The target is the ATP synthase F1 complex delta/epsilon subunit N-terminal domain-containing protein from Clostridia.

Target sequence: MKSFRLLVVTPEGVKYDGEAVQLSVRASGGSMSVEANHIPLITALESGKCRIYKDEGNFTEAECSGGLLSVGKDQVRVLCSFFTFK

Starting nanobody, numbered sequentially along the chain: QVQLVESGGGLVQPGGSLRLSCAASGFRLSDGWNTWVRQAPGKGPEWIAVILRSGKEIRTDSTKGRFTISRDNAKNTLYLQMTSLKPEDTALYYCAKLLFEEDSFEIHYRGPGTQVTVSS

Predicted structure:
């Protein structure tokens, strides 16, 4: 599976910086998933569960406050106020 | 040389409105992303809204759509329009310019903030 760089930032600093194959989040329009080669997108996030997949079916879960998701060509960025791993 | 200065804070009753301003000098706000952040006593900082280089506004769900960010490029000034204020909106509000580059996503410049107090 192709990977992308995931960067999660809060006002206090970086909470995650690493490779992922999929990111699942709650966006303003409902739950969504981002994989490598997703089209560019910037959208608001709602508070809820966030799942970072290192490979198919294997994920780390976190509670994410509302914020912003920015999907670029080779990287995905999340801006949120709180990001707490389970 | 580089400066962000917030104004427009103060004491307001619940249900009221305020418009915060952030005047920038030494750089252009339109060259990057701009944001408002608030910090309540005893709590960590919280993103309120972001405005992109294009002028597109992204709001967080923490304010339930009550706050709107905007930018006047001619005046080099960022705004936060706040409505239906609640006691839990009491905080220091500051504006910031975000650095959005391939390997980073961080606050580049920020102001000292303006206090908003919502109390009956």
């Amino acid at each position: 599976m192709k990977s992308f760089r995931l960067l999660v930032v809060t006002p206090e600093g970086v909470k995650y910086d690493g490779e992922a194959v999929q990111l699942s989040v709650r966006a303003s329009g409902g739950s969504m998933s981002v994989e490598a080669n997703h089209i560019p997108l910037i959208t608001a996030l709602e508070s809820g569960k966030c799942r970072i997949y290192k490979d198919e079916g294997n994920f780390t879960e976190a509670e994410c406050s509302g914020g912003l998701l920015s999907v670029g060509k080779d990287q995905v960025r999340v801006l949120c106020s709180f990001f707490t791993f389970k | 040389q580089v400066q962000l200065v917030e104004s427009g804070g103060g004491l307001v009753q619940p249900g009221g409105s305020l418009r915060l301003s952030c005047a920038a000098s030494g750089f252009r706000l339109s060259d990057g992303w701009n944001t408002w952040v608030r910090q309540a006593p005893g709590k960590g900082p919280e993103w309120i809204a972001v405005i992109l280089r294009s002028g597109k506004e992204i709001r967080t769900d923490s304010t339930k759509g009550r706050f709107t960010i905007s930018r006047d490029n001619a005046k080099n000034t960022l705004y936060l329009q706040m409505t239906s204020l609640k006691p839990e909106d009491t905080a220091l509000y500051y504006c910031a310019k975000l650095l959005f580059e391939e390997d980073s996503f961080e606050i580049h410049y920020r102001g000292p903030g303006t206090q908003v107090t919502v109390s009956s």

All structures and outcomes here come from computational prediction, and none was measured in an experiment.

## Round 1: E102H

The first change, E102H in the binder's CDR3, came out behind the starting design in the prediction. E102 had hydrogen-bonded through its backbone to target Q75 and R77, whereas the histidine variant could not be placed reliably on the target. Histidine has the same backbone groups, so the loss may have reflected the loop's shape or the removal of a negative charge near R77. The starting design remained the template.

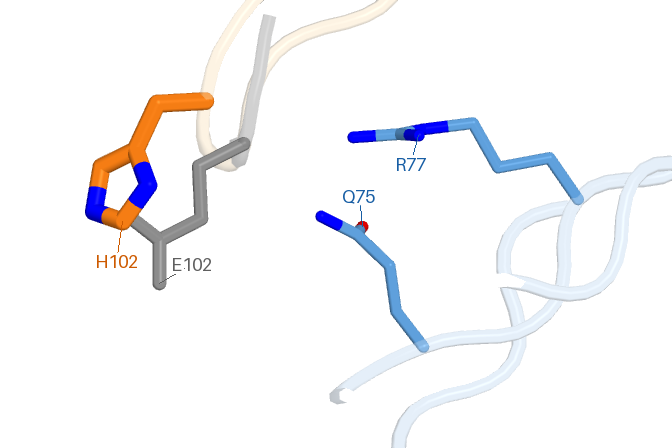
E102H beside target Q75 and R77, with the old side chain in gray, the new one in orange and the target's residues in blue. The close-ups each come from a single predicted structure, whose polar contacts are dashed; some don't hold up in repeat predictions, and the text doesn't count them.

## Round 2: L98I

Predicted binding was about the same after L98I, also in CDR3. Both isomers only grazed target L79. Elsewhere, binder F105 picked up target L7 while binder W47 lost target T10. Moving a methyl branch at the margin of the interface seemed to matter little, and the template kept leucine.

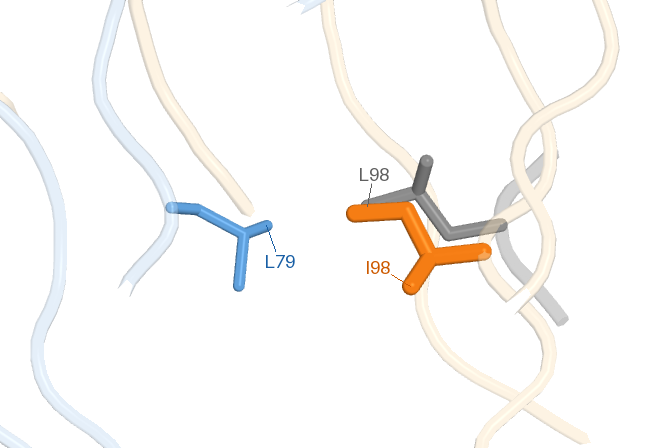
L98I next to target L79.

## Round 3: L52F

In CDR2, L52F weakened predicted binding and was not kept. The leucine had rested against target I42, but with phenylalanine there was no dependable model of the complex. The larger, rigid ring may have fitted poorly where the leucine sat, although there were no new contacts against which to check that idea.

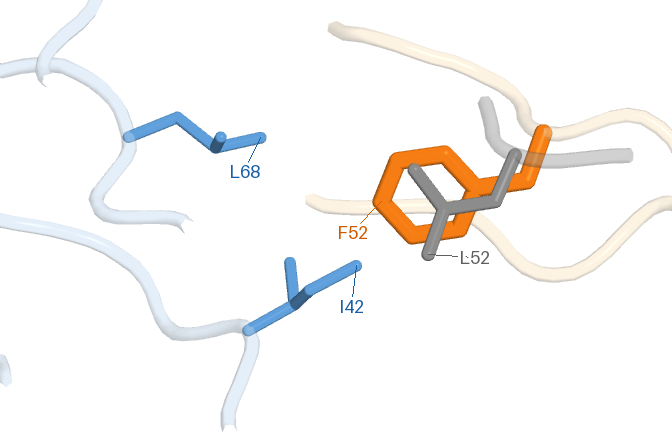
L52F with target I42 and L68.

## Round 4: I58S

Another CDR2 change, I58S, fell behind the template in the prediction. I58 had covered a hydrophobic patch formed by target I42, A44 and L68. The serine variant found no convincing binding arrangement, plausibly because a small polar side chain could not shield that surface from water. The template was unchanged.

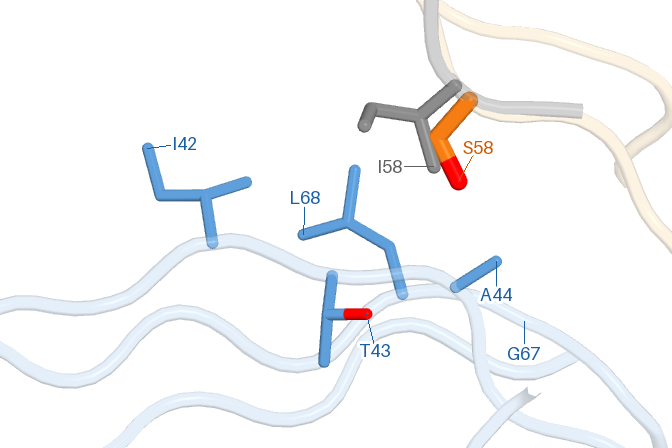
I58S, with the variant laid onto the earlier design's pose, near target I42, A44 and L68.

## Round 5: I58F

At the same position, I58F made predicted binding stronger. The phenylalanine kept the isoleucine's contacts with target I42 and L68 and reached T43 in place of A44. Taken together with the serine result, this suggested that the patch favored a broad nonpolar side chain able to lie across the neighboring strands. The F58 variant became the template.

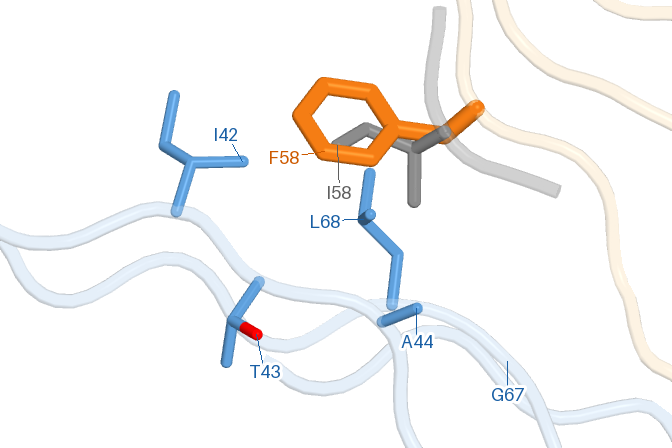
I58F against target I42, T43, A44 and L68.

## Round 6: F58V

With F58V, the design came out behind in the prediction. Valine touched target A44 and L68 but gave up I42 and T43, so it was apparently too short for the patch despite being hydrophobic. Binder D61 also ended up near target E46, a pairing of negative charges that may have added to the cost. F58 stayed.

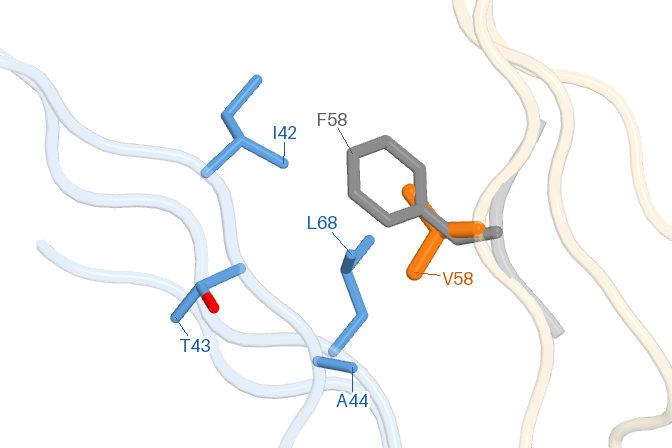
F58V with target I42, T43, A44 and L68.

## Round 7: L98K

Back in CDR3, L98K gave weaker predicted binding and was dropped. Leucine had made only glancing contact with target L79, yet the lysine variant had no reliable placement on the target. Since isoleucine had been tolerated, the likely difficulty was a charge in nonpolar surroundings, either beside L79 or within the nanobody itself.

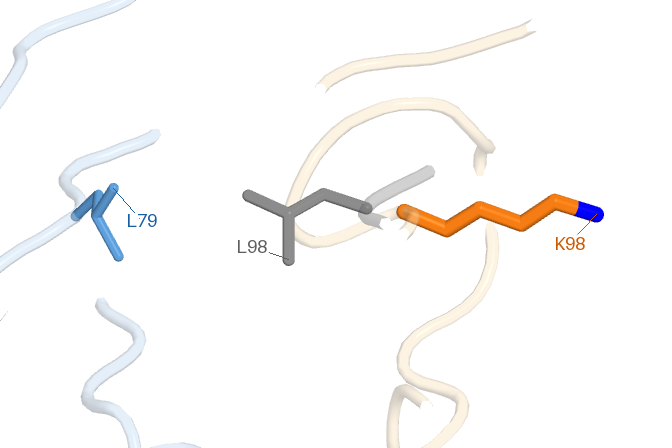
L98K beside target L79.

## Round 8: D103Q

The CDR3 change D103Q trailed the template in the prediction. Aspartate and glutamine both hydrogen-bonded to target R5 through their backbone, so the contacts did not explain the difference. D103 had formed a salt bridge with R5 in the starting design, however, and its charge may still have offered some attraction that a neutral amide lacked. Aspartate was retained.

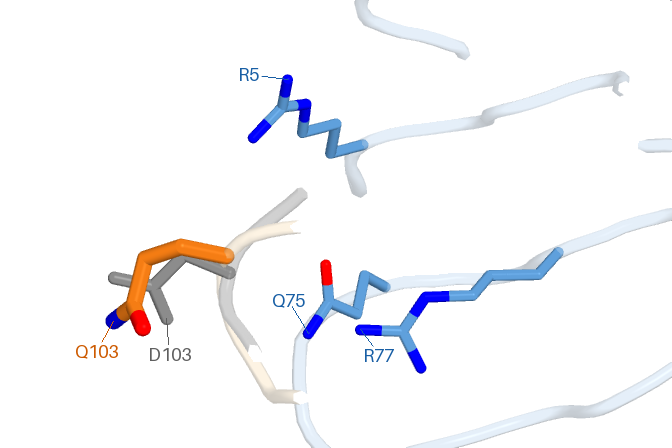
D103Q with target R5, Q75 and R77.

## Round 9: I107M

Near the end of CDR3, I107M left predicted binding essentially unchanged. Isoleucine had only brushed target P11 in this template, and the longer methionine settled against the proline ring. The closer contact brought no clear benefit, perhaps because holding a flexible side chain in place has its own cost. The template kept I107.

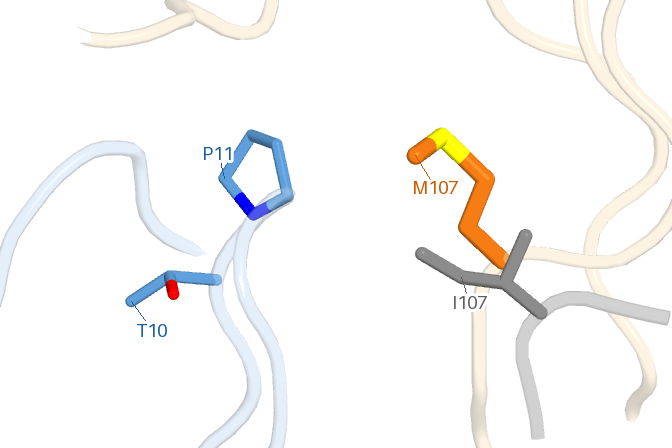
I107M near target T10 and P11.

## Round 10: F105W

Predicted binding was weaker with F105W in CDR3. In this template the phenylalanine leaned on target V9, and tryptophan touched both V9 and L79. The added contact therefore did not mean a better fit, and the bulky indole may have been awkward to accommodate between the loop and the target's strands. The change was set aside.

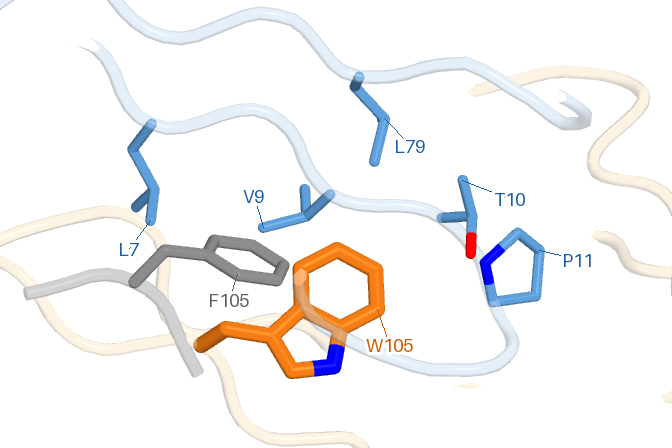
F105W among target L7, V9, P11 and L79.

## Round 11: N34M

N34M, in CDR1, finished level with the template in the prediction. Neither asparagine nor methionine made a persistent contact with the target, which fitted the lack of response to such different chemistry. Binder F100 gained a contact with target S70, to no evident advantage, and N34 stayed.

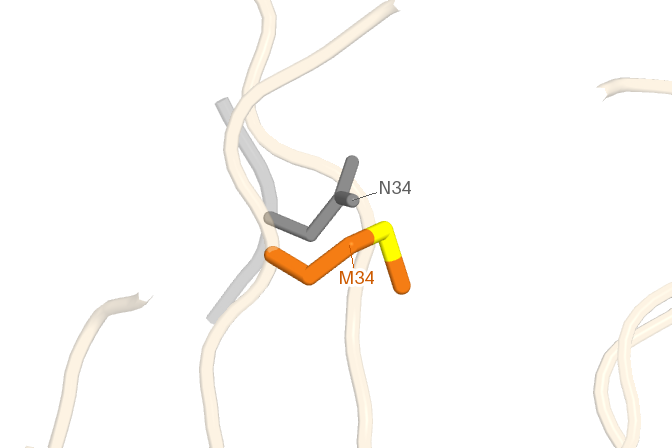
N34M, with no target residue close enough to be drawn.

## Round 12: F100Q

The CDR3 change F100Q came out ahead in the prediction. F100 had lain against target R77 and hydrogen-bonded to it through the backbone, whereas glutamine held no steady contact with the target. The gains appeared farther along the loop, where binder F105 met target S70 and binder E106 met target V14. Removing the ring may have let CDR3 settle more favorably as a whole. Q100 joined F58 in the template.

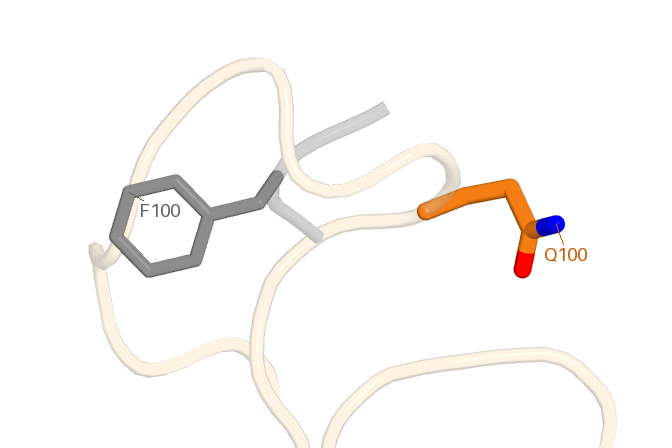
F100Q, with the old binder laid onto the new pose and no target residue near enough to be drawn.

## Round 13: F58V

Repeated on the template carrying Q100, F58V made predicted binding far weaker. As before, valine kept target L68 and touched A44 but lost I42. This time binder D61 also lost a hydrogen bond to target S47. The same direction of effect in two backgrounds supported the idea that this CDR2 position needed the ring's reach, and F58 was kept.

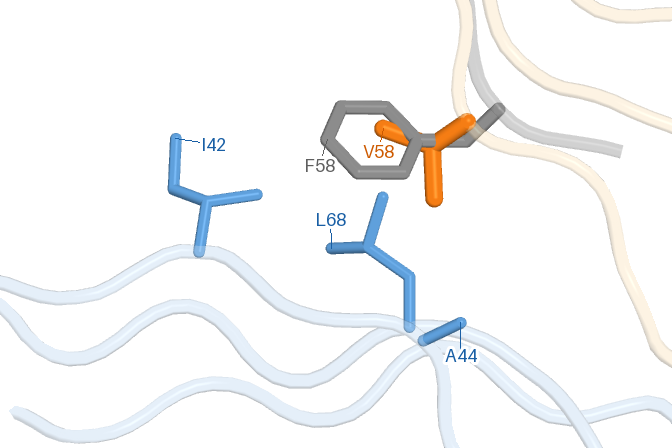
F58V beside target I42, A44 and L68.

## Round 14: F105L

F105L put the design far ahead of the template in the prediction. Phenylalanine had contacted target V9, S70, R77 and L79, while leucine kept only R77 and L79. In the framework, binder T60 gained a contact with target G67. With tryptophan unfavorable and leucine favorable, a reasonable inference was that less bulk at this CDR3 position let the rest of the nanobody seat better. L105 was carried forward.

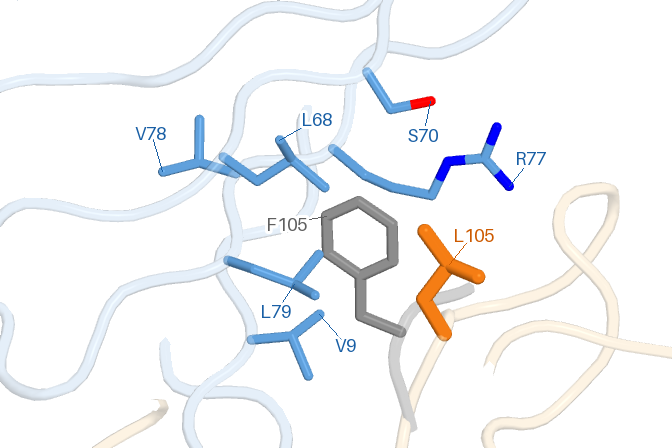
F105L among target V9, S70, R77 and L79.

## Round 15: I107V

Predicted binding became much weaker with I107V in CDR3. In this template the isoleucine sat against target P11, which valine hardly reached, and the contact between binder T60 and target G67 disappeared as well. Methionine had been tolerated on an earlier template, so the position seemed to need a side chain at least as long as isoleucine. I107 remained.

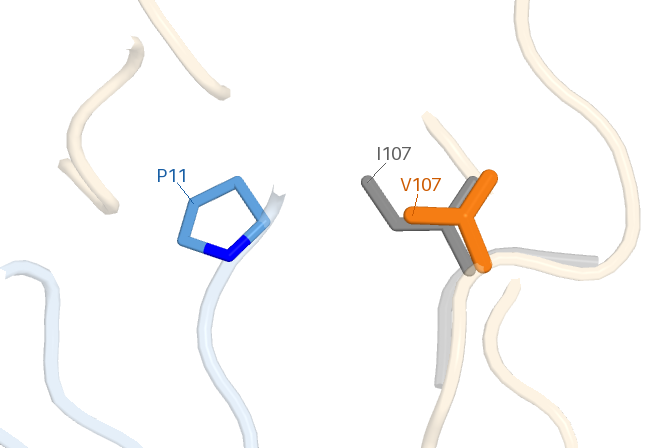
I107V next to target P11.

## Round 16: S104T

S104T, also in CDR3, came out behind in the prediction. Serine had only skimmed target L7, V9, V14 and R77. Threonine made a backbone hydrogen bond to R77, but binder E106 lost its contact with target V14. The branched side chain may have shifted the loop at a cost greater than the new bond was worth, and serine was kept.

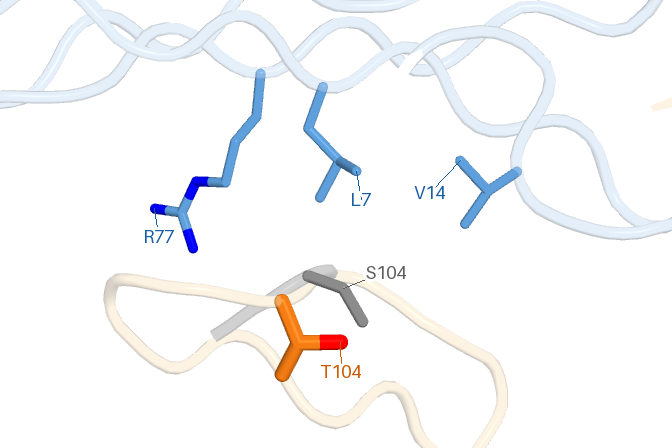
S104T with target L7, V14 and R77.

## The resulting design

The best design of the series carried I58F, F100Q and F105L. It came out far ahead of the start in the prediction, with a confidently modelled interface.

Final sequence: QVQLVESGGGLVQPGGSLRLSCAASGFRLSDGWNTWVRQAPGKGPEWIAVILRSGKEFRTDSTKGRFTISRDNAKNTLYLQMTSLKPEDTALYYCAKLLQEEDSLEIHYRGPGTQVTVSS

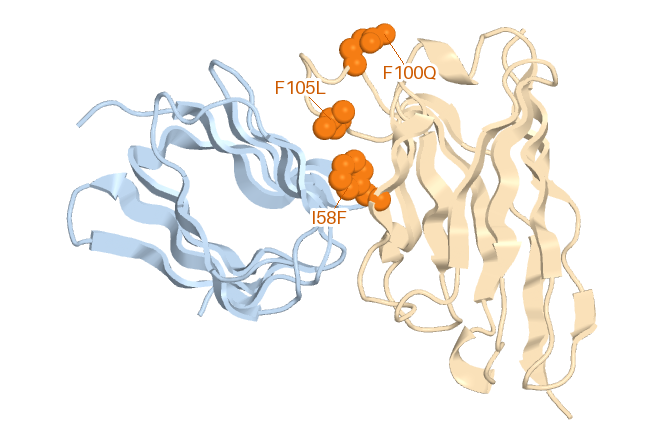
The whole final complex, with the target in pale blue, the binder in pale orange and the side chains that differ from the start as orange spheres.

## What the target wants from a binder

The predictions favored nonpolar cover for two areas of the target. Binder W33, V50 and F58 covered the patch around target I42 and L68, and phenylalanine was the best residue tried at position 58. Binder V37, P45, W47 and I107 surrounded target P11, with W47 also reaching L79 and hydrogen-bonding to V9, C80 and S81. The framework residues were never varied, so their importance was inferred from contacts alone.

In CDR3, the backbone of binder residues 101 to 103 hydrogen-bonded to target Q75 and R77. The predictions favored keeping the acidic residues at 102 and 103 and the small serine at 104. They also preferred glutamine over phenylalanine at 100, and leucine over either aromatic tried at 105, even though both preferred residues touched less of the target than the phenylalanines they replaced.

Predicted binding suffered with a small or polar side chain at binder position 58, a shorter one at 107, lysine at 98, and added aromatic bulk at 52 or 105. Overall, the models favored a broad ring over target I42 and L68, enough aliphatic reach to meet P11, and a lean, acidic CDR3 along R77 and L79.